# Recognition of the thioesterase TesC by a minibinder

The target was the bacterial long-chain acyl-CoA thioesterase TesC.

Target sequence: MKKQVYTYPITIKEVYLDLYGHVNNATYLTLFEEARWDLSNQNGYGVEKIKETGQGPVILEVTMRFLKELRLRDKINIETSVVSYEKKIGKLLQKMVRESEICCTAEFTIGLFDLKERKLIPPTPEWLKVIGYSVET

Starting binder: GFTLEREVEVILVDPDMVQLMQLSERRLEEVLREVDDRHPPGGERELPRVTELTVRRIPAPPGLDVEPGDLVYRVRLRITVTVRN

Predicted complex (target, then binder):
Amino acid sequence: MKKQVYTYPITIKEVYLDLYGHVNNATYLTLFEEARWDLSNQNGYGVEKIKETGQGPVILEVTMRFLKELRLRDKINIETSVVSYEKKIGKLLQKMVRESEICCTAEFTIGLFDLKERKLIPPTPEWLKVIGYSVET
Amino acid sequence: GFTLEREVEVILVDPDMVQLMQLSERRLEEVLREVDDRHPPGGERELPRVTELTVRRIPAPPGLDVEPGDLVYRVRLRITVTVRN
Repeated sequence: MKKQVYTYPITIKEVYLDLYGHVNNATYLTLFEEARWDLSNQNGYGVEKIKETGQGPVILEVTMRFLKELRLRDKINIETSVVSYEKKIGKLLQKMVRESEICCTAEFTIGLFDLKERKLIPPTPEWLKVIGYSVET
Repeated sequence: GFTLEREVEVILVDPDMVQLMQLSERRLEEVLREVDDRHPPGGERELPRVTELTVRRIPAPPGLDVEPGDLVYRVRLRITVTVRN
């Protein structure tokens, strides 16, 4: 099985900081989300594709661990990879990396949601290909 | 000195990013007040910080007033503070 790691570069800006110069914990979620949208858009599964299929990703759970503080003007890479996908449930890992130092990790439990039926469905081959999860044949 | 760890859990209905930011800030302030009440500072002190945050979609618990289509989340925070002598 090949692991694909997508990278989204970000520089930490003033608008991300609270009065104490720290990135608020909820802002981490927004930045991770931006990286996931960048990935989806690059691979042709943006908002228009979701409208066309009536199917889009949903997050069931996330656990973030804050290991090292991010500081103003830090240049980081947000790395995104799919860990596993079994039946209807996928596991996705995101990391914020500063000069090879892992500053934050986020472990996601995800699924593909049918918007009309309002339920989880098994991943489609197209969705798996978009998120870079493949089983070698 | 010593290190204190607190876990906090809240149930939120259709939270937005502002609500999550305010939750983190409020809980950090509460931990700081608890520490200050028990260990009044004589000078500078380390601020509490969130070391882990978990957000999980859950079925609405019994008695929670929700509308069809509302999303219910359980949010857990682990907050750590170092108290210096």

All structures and changes in binding described here were computed, and none was measured.

## The paired strand and the neighbouring helix

The first binder mutant, p.Glu52Arg + p.Leu53Gln, reduced predicted binding relative to the starting design. On the binder's second strand, Glu52 had formed a salt bridge with target Arg65, whereas Arg52 brought like charges together. Gln53 kept leucine's contacts with target Met64 and Phe66 but offered these nonpolar residues a polar amide. Either mismatch could have been responsible.

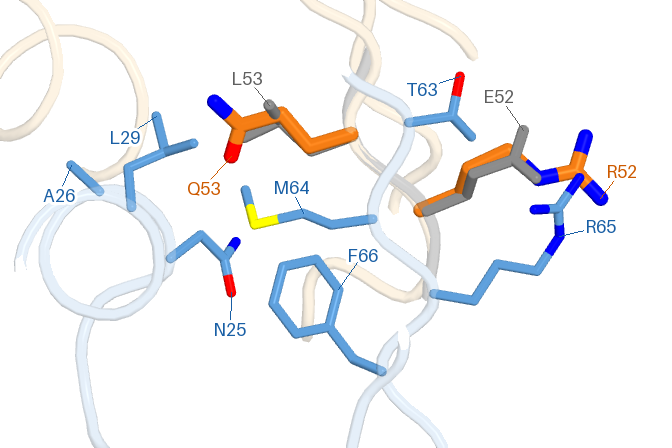
The p.Glu52Arg + p.Leu53Gln sites, with old side chains in gray, new ones in orange and target residues, including Met64, Arg65 and Phe66, in blue. In every panel, a dashed line is a polar contact in that particular model; a bond that most other predictions lack is treated as absent in the text.

With p.Ser24Tyr, in the binder's first helix, computed binding went down. Serine had only grazed target Asn24 and Asn25. Tyrosine rested against Asn25, but binder Val50 lost its own contact with that residue, suggesting that the large ring competed for space.

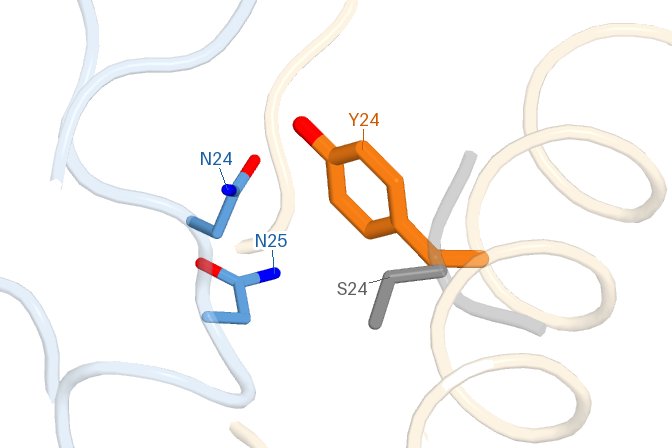
Mutation p.Ser24Tyr beside target Asn24 and Asn25.

The mutation p.Arg57Gln left predicted binding unchanged. Both residues made a backbone hydrogen bond with the backbone of target Leu60, an interaction that does not require a charged side chain.

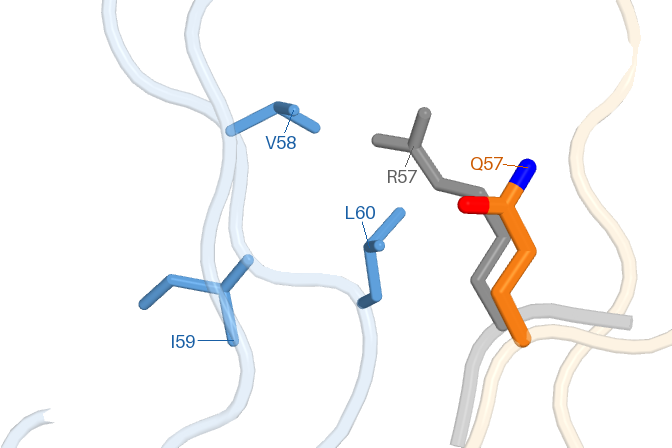
Mutation p.Arg57Gln near target Val58, Ile59 and Leu60.

Predicted binding was reduced by p.Leu20Ile. The binder's helical leucine had lightly touched target Ala26 and Leu29, while isoleucine made no lasting contact. Isoleucine branches closer to the backbone, which may have suited the helix or its local packing less well.

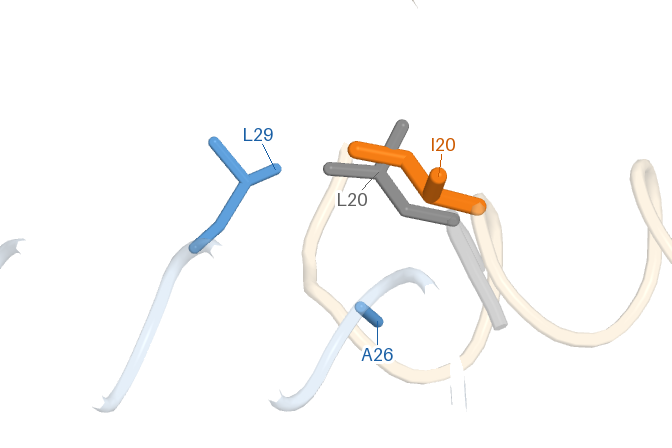
Mutation p.Leu20Ile opposite target Ala26 and Leu29.

## Side chains along the strand and at helix position 20

The mutant p.Val50Ile showed no appreciable change in computed binding. Like valine, isoleucine lay against target Asn25 and Phe66, so this strand position accommodated an extra carbon without finding a new partner.

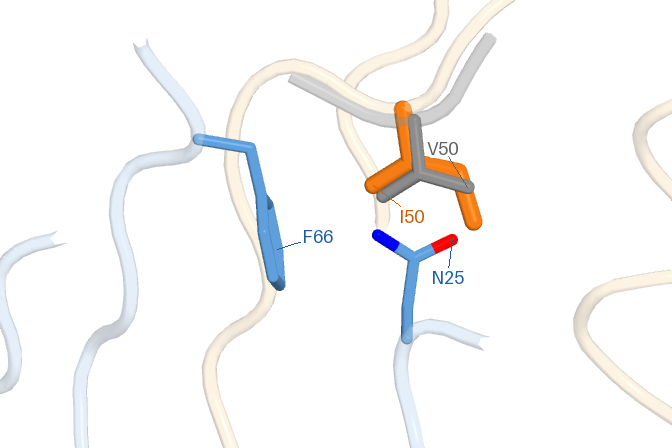
Mutation p.Val50Ile with target Asn25 and Phe66.

At the same position, p.Val50Arg greatly reduced predicted binding. The binder could no longer be placed reliably on the target, so its new contacts were unknown. A long, charged side chain was probably a poor substitute for the compact hydrocarbon beside target Phe66.

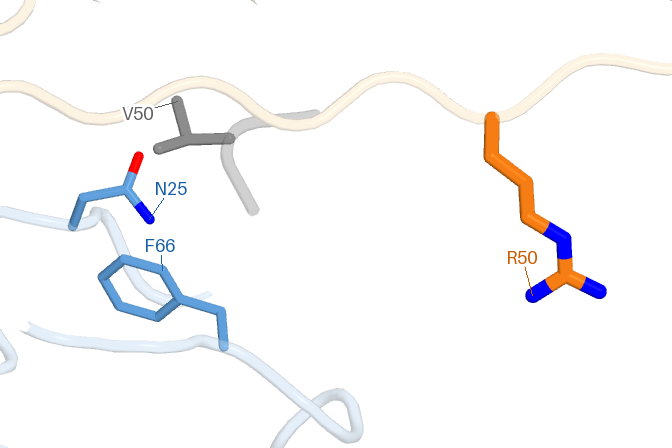
Mutation p.Val50Arg laid onto the earlier design's pose, with target Asn25 and Phe66.

Computed binding held level with p.Val55Leu + p.Arg57Lys. Leu55 preserved the backbone hydrogen bond and packing with target Val62, and Lys57 leaned on target Leu60 while keeping its backbone bond there. Binder Tyr73 also gained a hydrogen bond to the backbone of target Ile59, but these additions brought no net benefit.

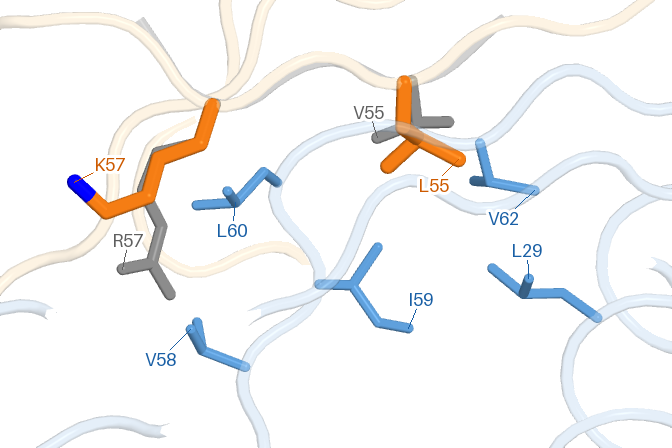
Mutations p.Val55Leu + p.Arg57Lys near target Ile59, Leu60 and Val62.

For p.Leu20Ile + p.Arg57Glu, computed binding went down. This time Ile20 sat against target Ala26, and Glu57 retained the backbone bond to target Leu60, so the contacts did not explain the loss. Given its earlier result alone, p.Leu20Ile was the likelier cause.

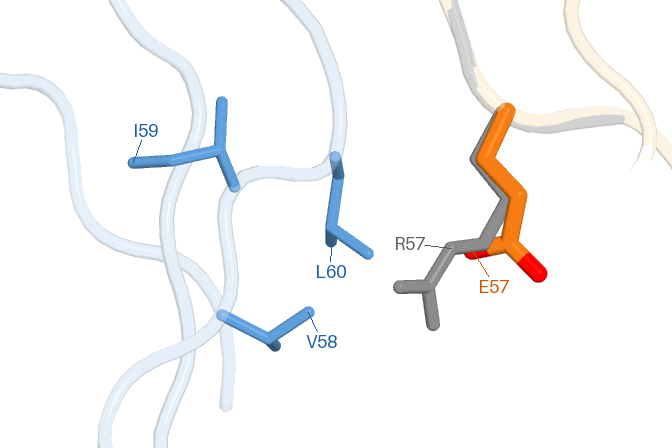
Mutation p.Arg57Glu beside target Val58, Ile59 and Leu60.

The pair p.Glu52Ser + p.Arg57Val reduced predicted binding. Ser52 still touched target Arg65 but lost the salt bridge and the contact with target Thr63. Val57 added packing to its backbone bond with target Leu60, and the binder shifted on the target. The result was consistent with a need for negative charge at position 52, although that mutation was not tested alone.

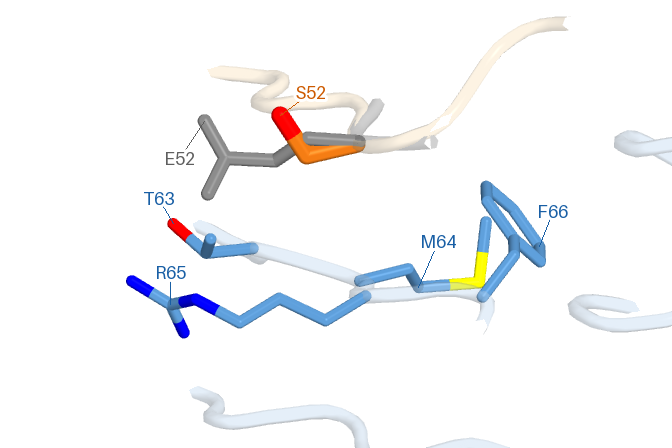
Mutation p.Glu52Ser facing target Thr63, Met64, Arg65 and Phe66.

With p.Arg57Trp, predicted binding was unchanged. The indole reached target Val58, Leu60 and Phe113, and the backbone bond persisted, yet covering this extra surface apparently earned little. The starting sequence remained the best design so far.

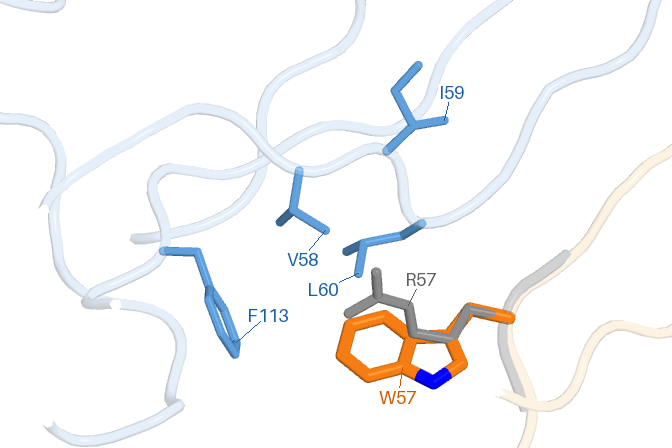
Mutation p.Arg57Trp among target Val58, Ile59, Leu60 and Phe113.

## The surface around target Asn24, Asn25 and Phe66

The mutation p.Leu53Met improved predicted binding. Methionine kept the backbone bond to target Met64 and the packing against Met64 and Phe66, and also reached target Asn25. Binder Met21 gained a backbone hydrogen bond to target Asn24 and a contact with target Thr27. The flexible, unbranched side chain may have let strand and helix settle together against the target. This mutant became the best design so far.

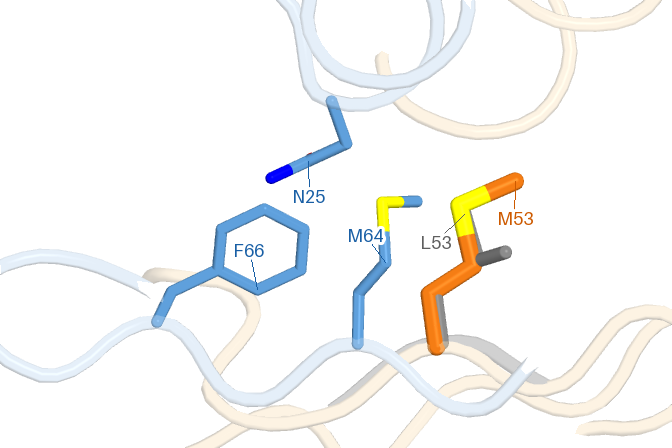
Mutation p.Leu53Met with target Asn25, Met64 and Phe66.

On that background, p.Arg49Gln + p.Met53Lys sent computed binding sharply down. No dependable arrangement of the complex emerged. Binder Arg49 had only brushed target Phe66, whereas Met53 had nestled against Asn25, Met64 and Phe66. Placing a charge in that largely nonpolar site was the more plausible cause, though the mutations were not separated.

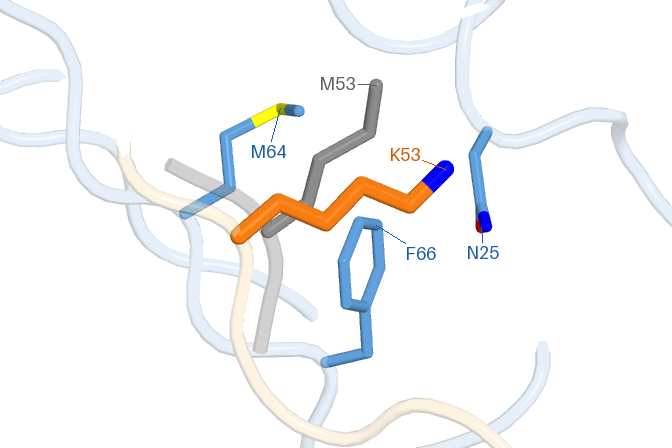
Mutation p.Met53Lys with target Asn25, Met64 and Phe66.

With p.Ser24Val + p.Glu25Lys, computed binding went up markedly. Binder Val24 fitted against target Asn24 and Asn25, which serine had scarcely reached, while Lys25 lost glutamate's faint contact with target Asn24. Binder Met53 gained contact with target Ala26, Met21 left target Thr27, and Glu52 kept its salt bridge to target Arg65 but no longer packed against it. Valine may have filled a space too small for tyrosine, although the charge reversal could also have contributed. Both mutations joined Met53 in the best design so far.

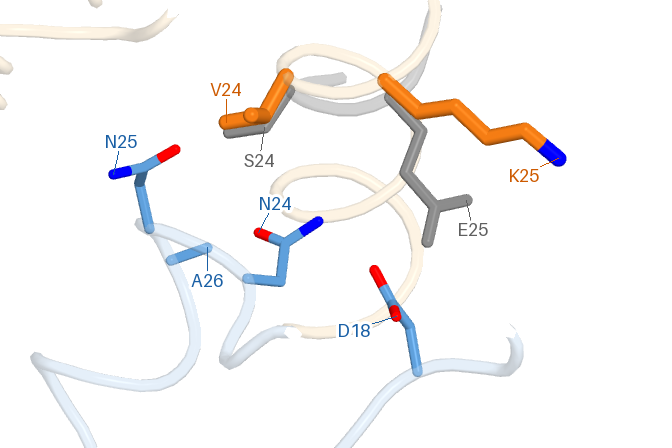
Mutations p.Ser24Val + p.Glu25Lys near target Asp18, Asn24, Asn25 and Ala26.

Against this new background, p.Met21Val + p.Lys25Arg left predicted binding unchanged and was not kept. Val21 preserved both the backbone hydrogen bond and the packing with target Asn24, so neither seemed to need methionine's length. Arg25 retained the positive charge and only skimmed the same asparagine.

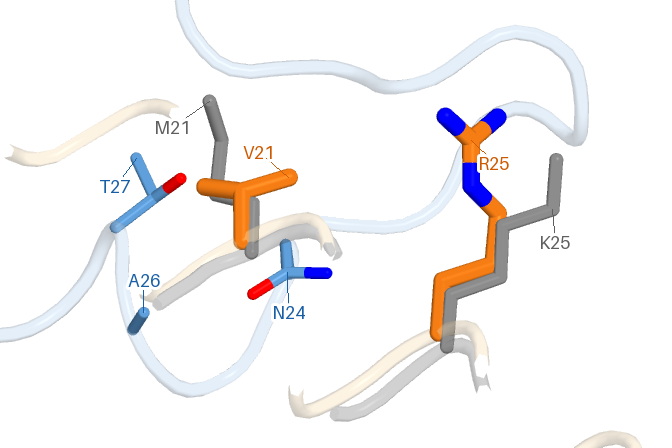
Mutations p.Met21Val + p.Lys25Arg beside target Asn24, Ala26 and Thr27.

Farther along the helix, p.Leu28Lys made no real difference to computed binding. Leucine had lacked a persistent target contact, and lysine just reached target Asn25, as might be expected at the rim of an interface.

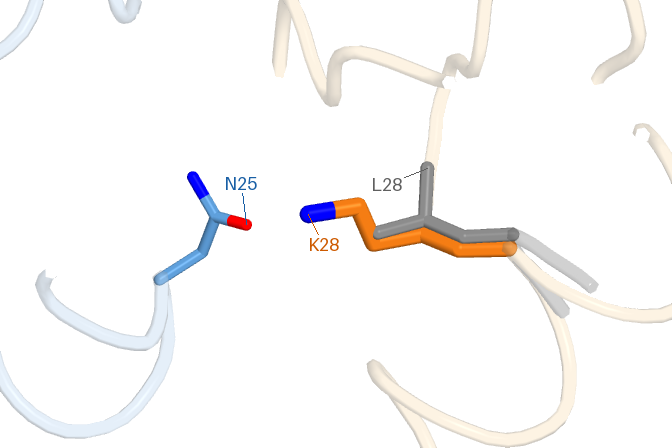
Mutation p.Leu28Lys near target Asn25.

## The helix face and the end of the strand

Predicted binding was strongly reduced by p.Leu20Ala + p.Arg57Lys. Lys57 kept the backbone bond to target Leu60, but Ala20 lost leucine's light contacts with target Ala26 and Leu29, and the binder moved. Binder Met17 left target Ala26, while Met21 gave up its hydrogen bond and packing with target Asn24. New contacts of Met21 with target Leu29 and binder Leu47 with target Tyr20 did not compensate. Leu20 may therefore have helped to position the helix.

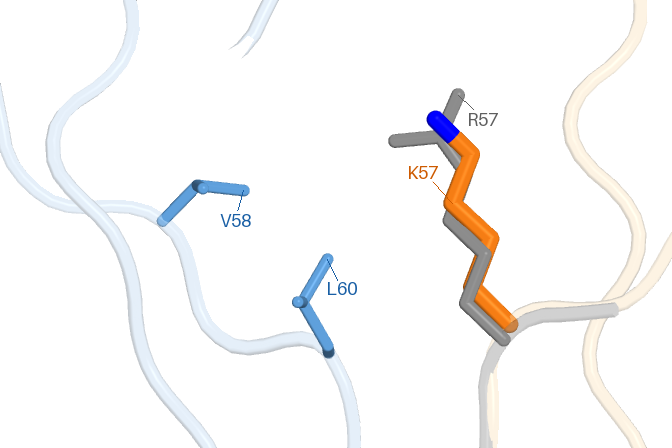
Mutation p.Arg57Lys beside target Val58 and Leu60.

Computed binding also fell steeply with p.Leu20Glu + p.Arg57Tyr. The binder's placement was too uncertain for contacts to be assigned. Since position 57 had tolerated even tryptophan, suspicion fell on Glu20, which put a carboxylate where leucine had faced the nonpolar target residues Ala26 and Leu29.

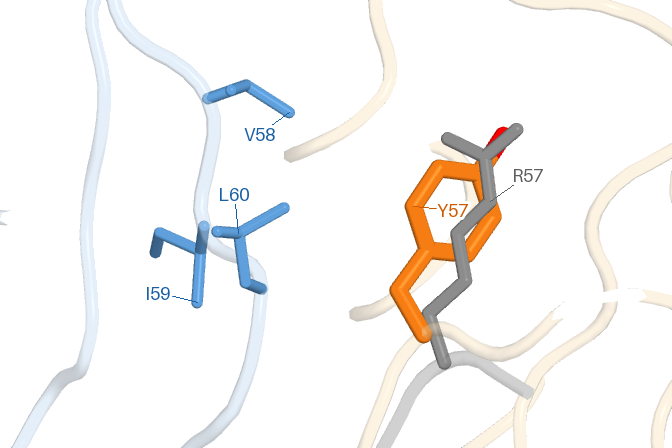
Mutation p.Arg57Tyr with target Val58, Ile59 and Leu60.

The mutant p.Met21Val + p.Val55Leu had about the same predicted binding as the best design so far. Val21 again maintained the interactions with target Asn24. Leu55 kept its backbone bond to target Val62 and added nonpolar contacts with target Leu29 and Val62, without evident advantage for the pair.

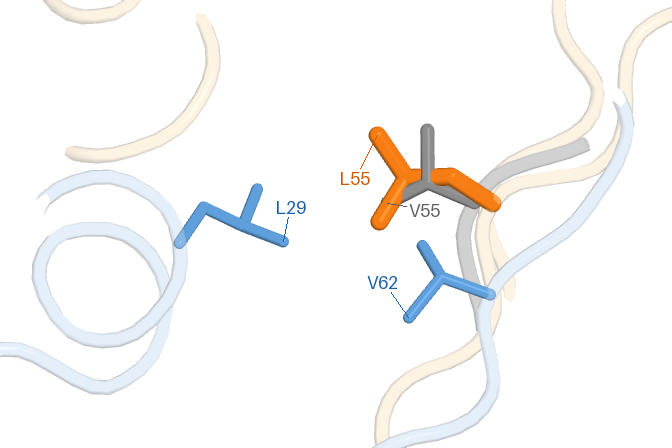
Mutation p.Val55Leu near target Leu29 and Val62.

After p.Arg56Lys, computed binding stayed level. Either side chain lay against target Glu61 and offered a positive charge near its carboxylate, which probably made the two interchangeable.

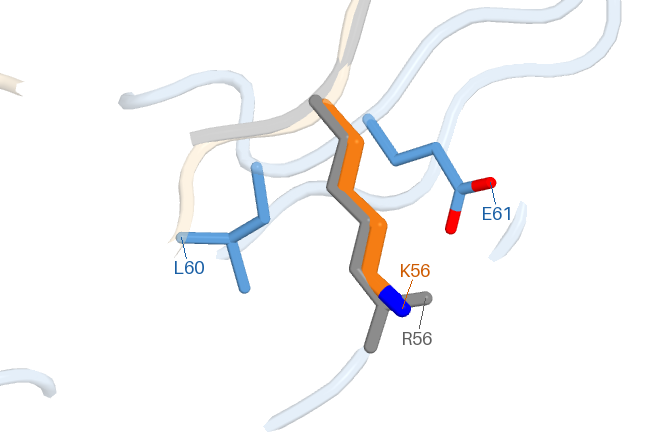
Mutation p.Arg56Lys beside target Leu60 and Glu61.

## The interface as a whole

The best design overall carried p.Ser24Val + p.Glu25Lys + p.Leu53Met. Its predicted binding was greatly improved over the start, and its interface was modelled with confidence.

Final binder: GFTLEREVEVILVDPDMVQLMQLVKRRLEEVLREVDDRHPPGGERELPRVTEMTVRRIPAPPGLDVEPGDLVYRVRLRITVTVRN

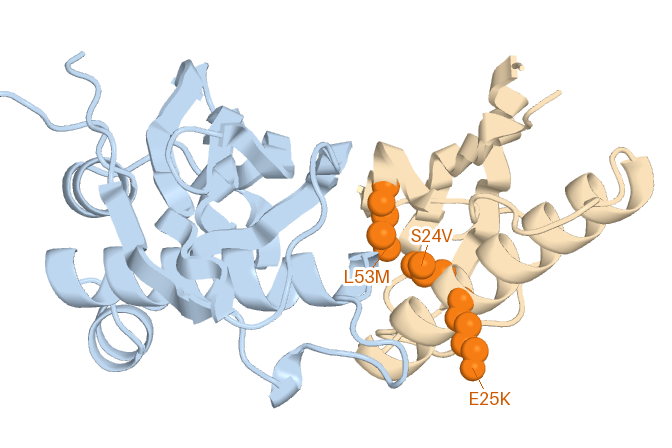
The final complex, with the target in pale blue, the binder in pale orange and the side chains changed by p.Ser24Val + p.Glu25Lys + p.Leu53Met as orange spheres.

The predictions favored a binder strand paired through the backbones of Thr51, Met53, Val55 and Arg57 with target Phe66, Met64, Val62 and Leu60, respectively. Beside target Phe66, they favored valine or isoleucine at binder position 50 and methionine over leucine at 53. Polar partners completed the strand: binder Glu52 bridged to target Arg65, Thr54 hydrogen-bonded to target Thr63, and arginine or lysine at 56 met target Glu61. Position 57 accepted varied side chains, and added contacts there or at 55 gave no clear gain.

On the binder helix, Met17 touched target Ala26, Met21 engaged target Asn24, and compact Val24, introduced together with Lys25, covered target Asn24 and Asn25. Valine also served at 21. Leucine was preferred at 20 despite its slight contact, since every mutant that replaced it had lower computed binding.

The predictions argued against tyrosine at binder position 24 and arginine at 50. On the less direct evidence of paired mutations, they also favored keeping the negative charge at 52 and avoiding a charge at 20 or a polar or charged side chain at 53.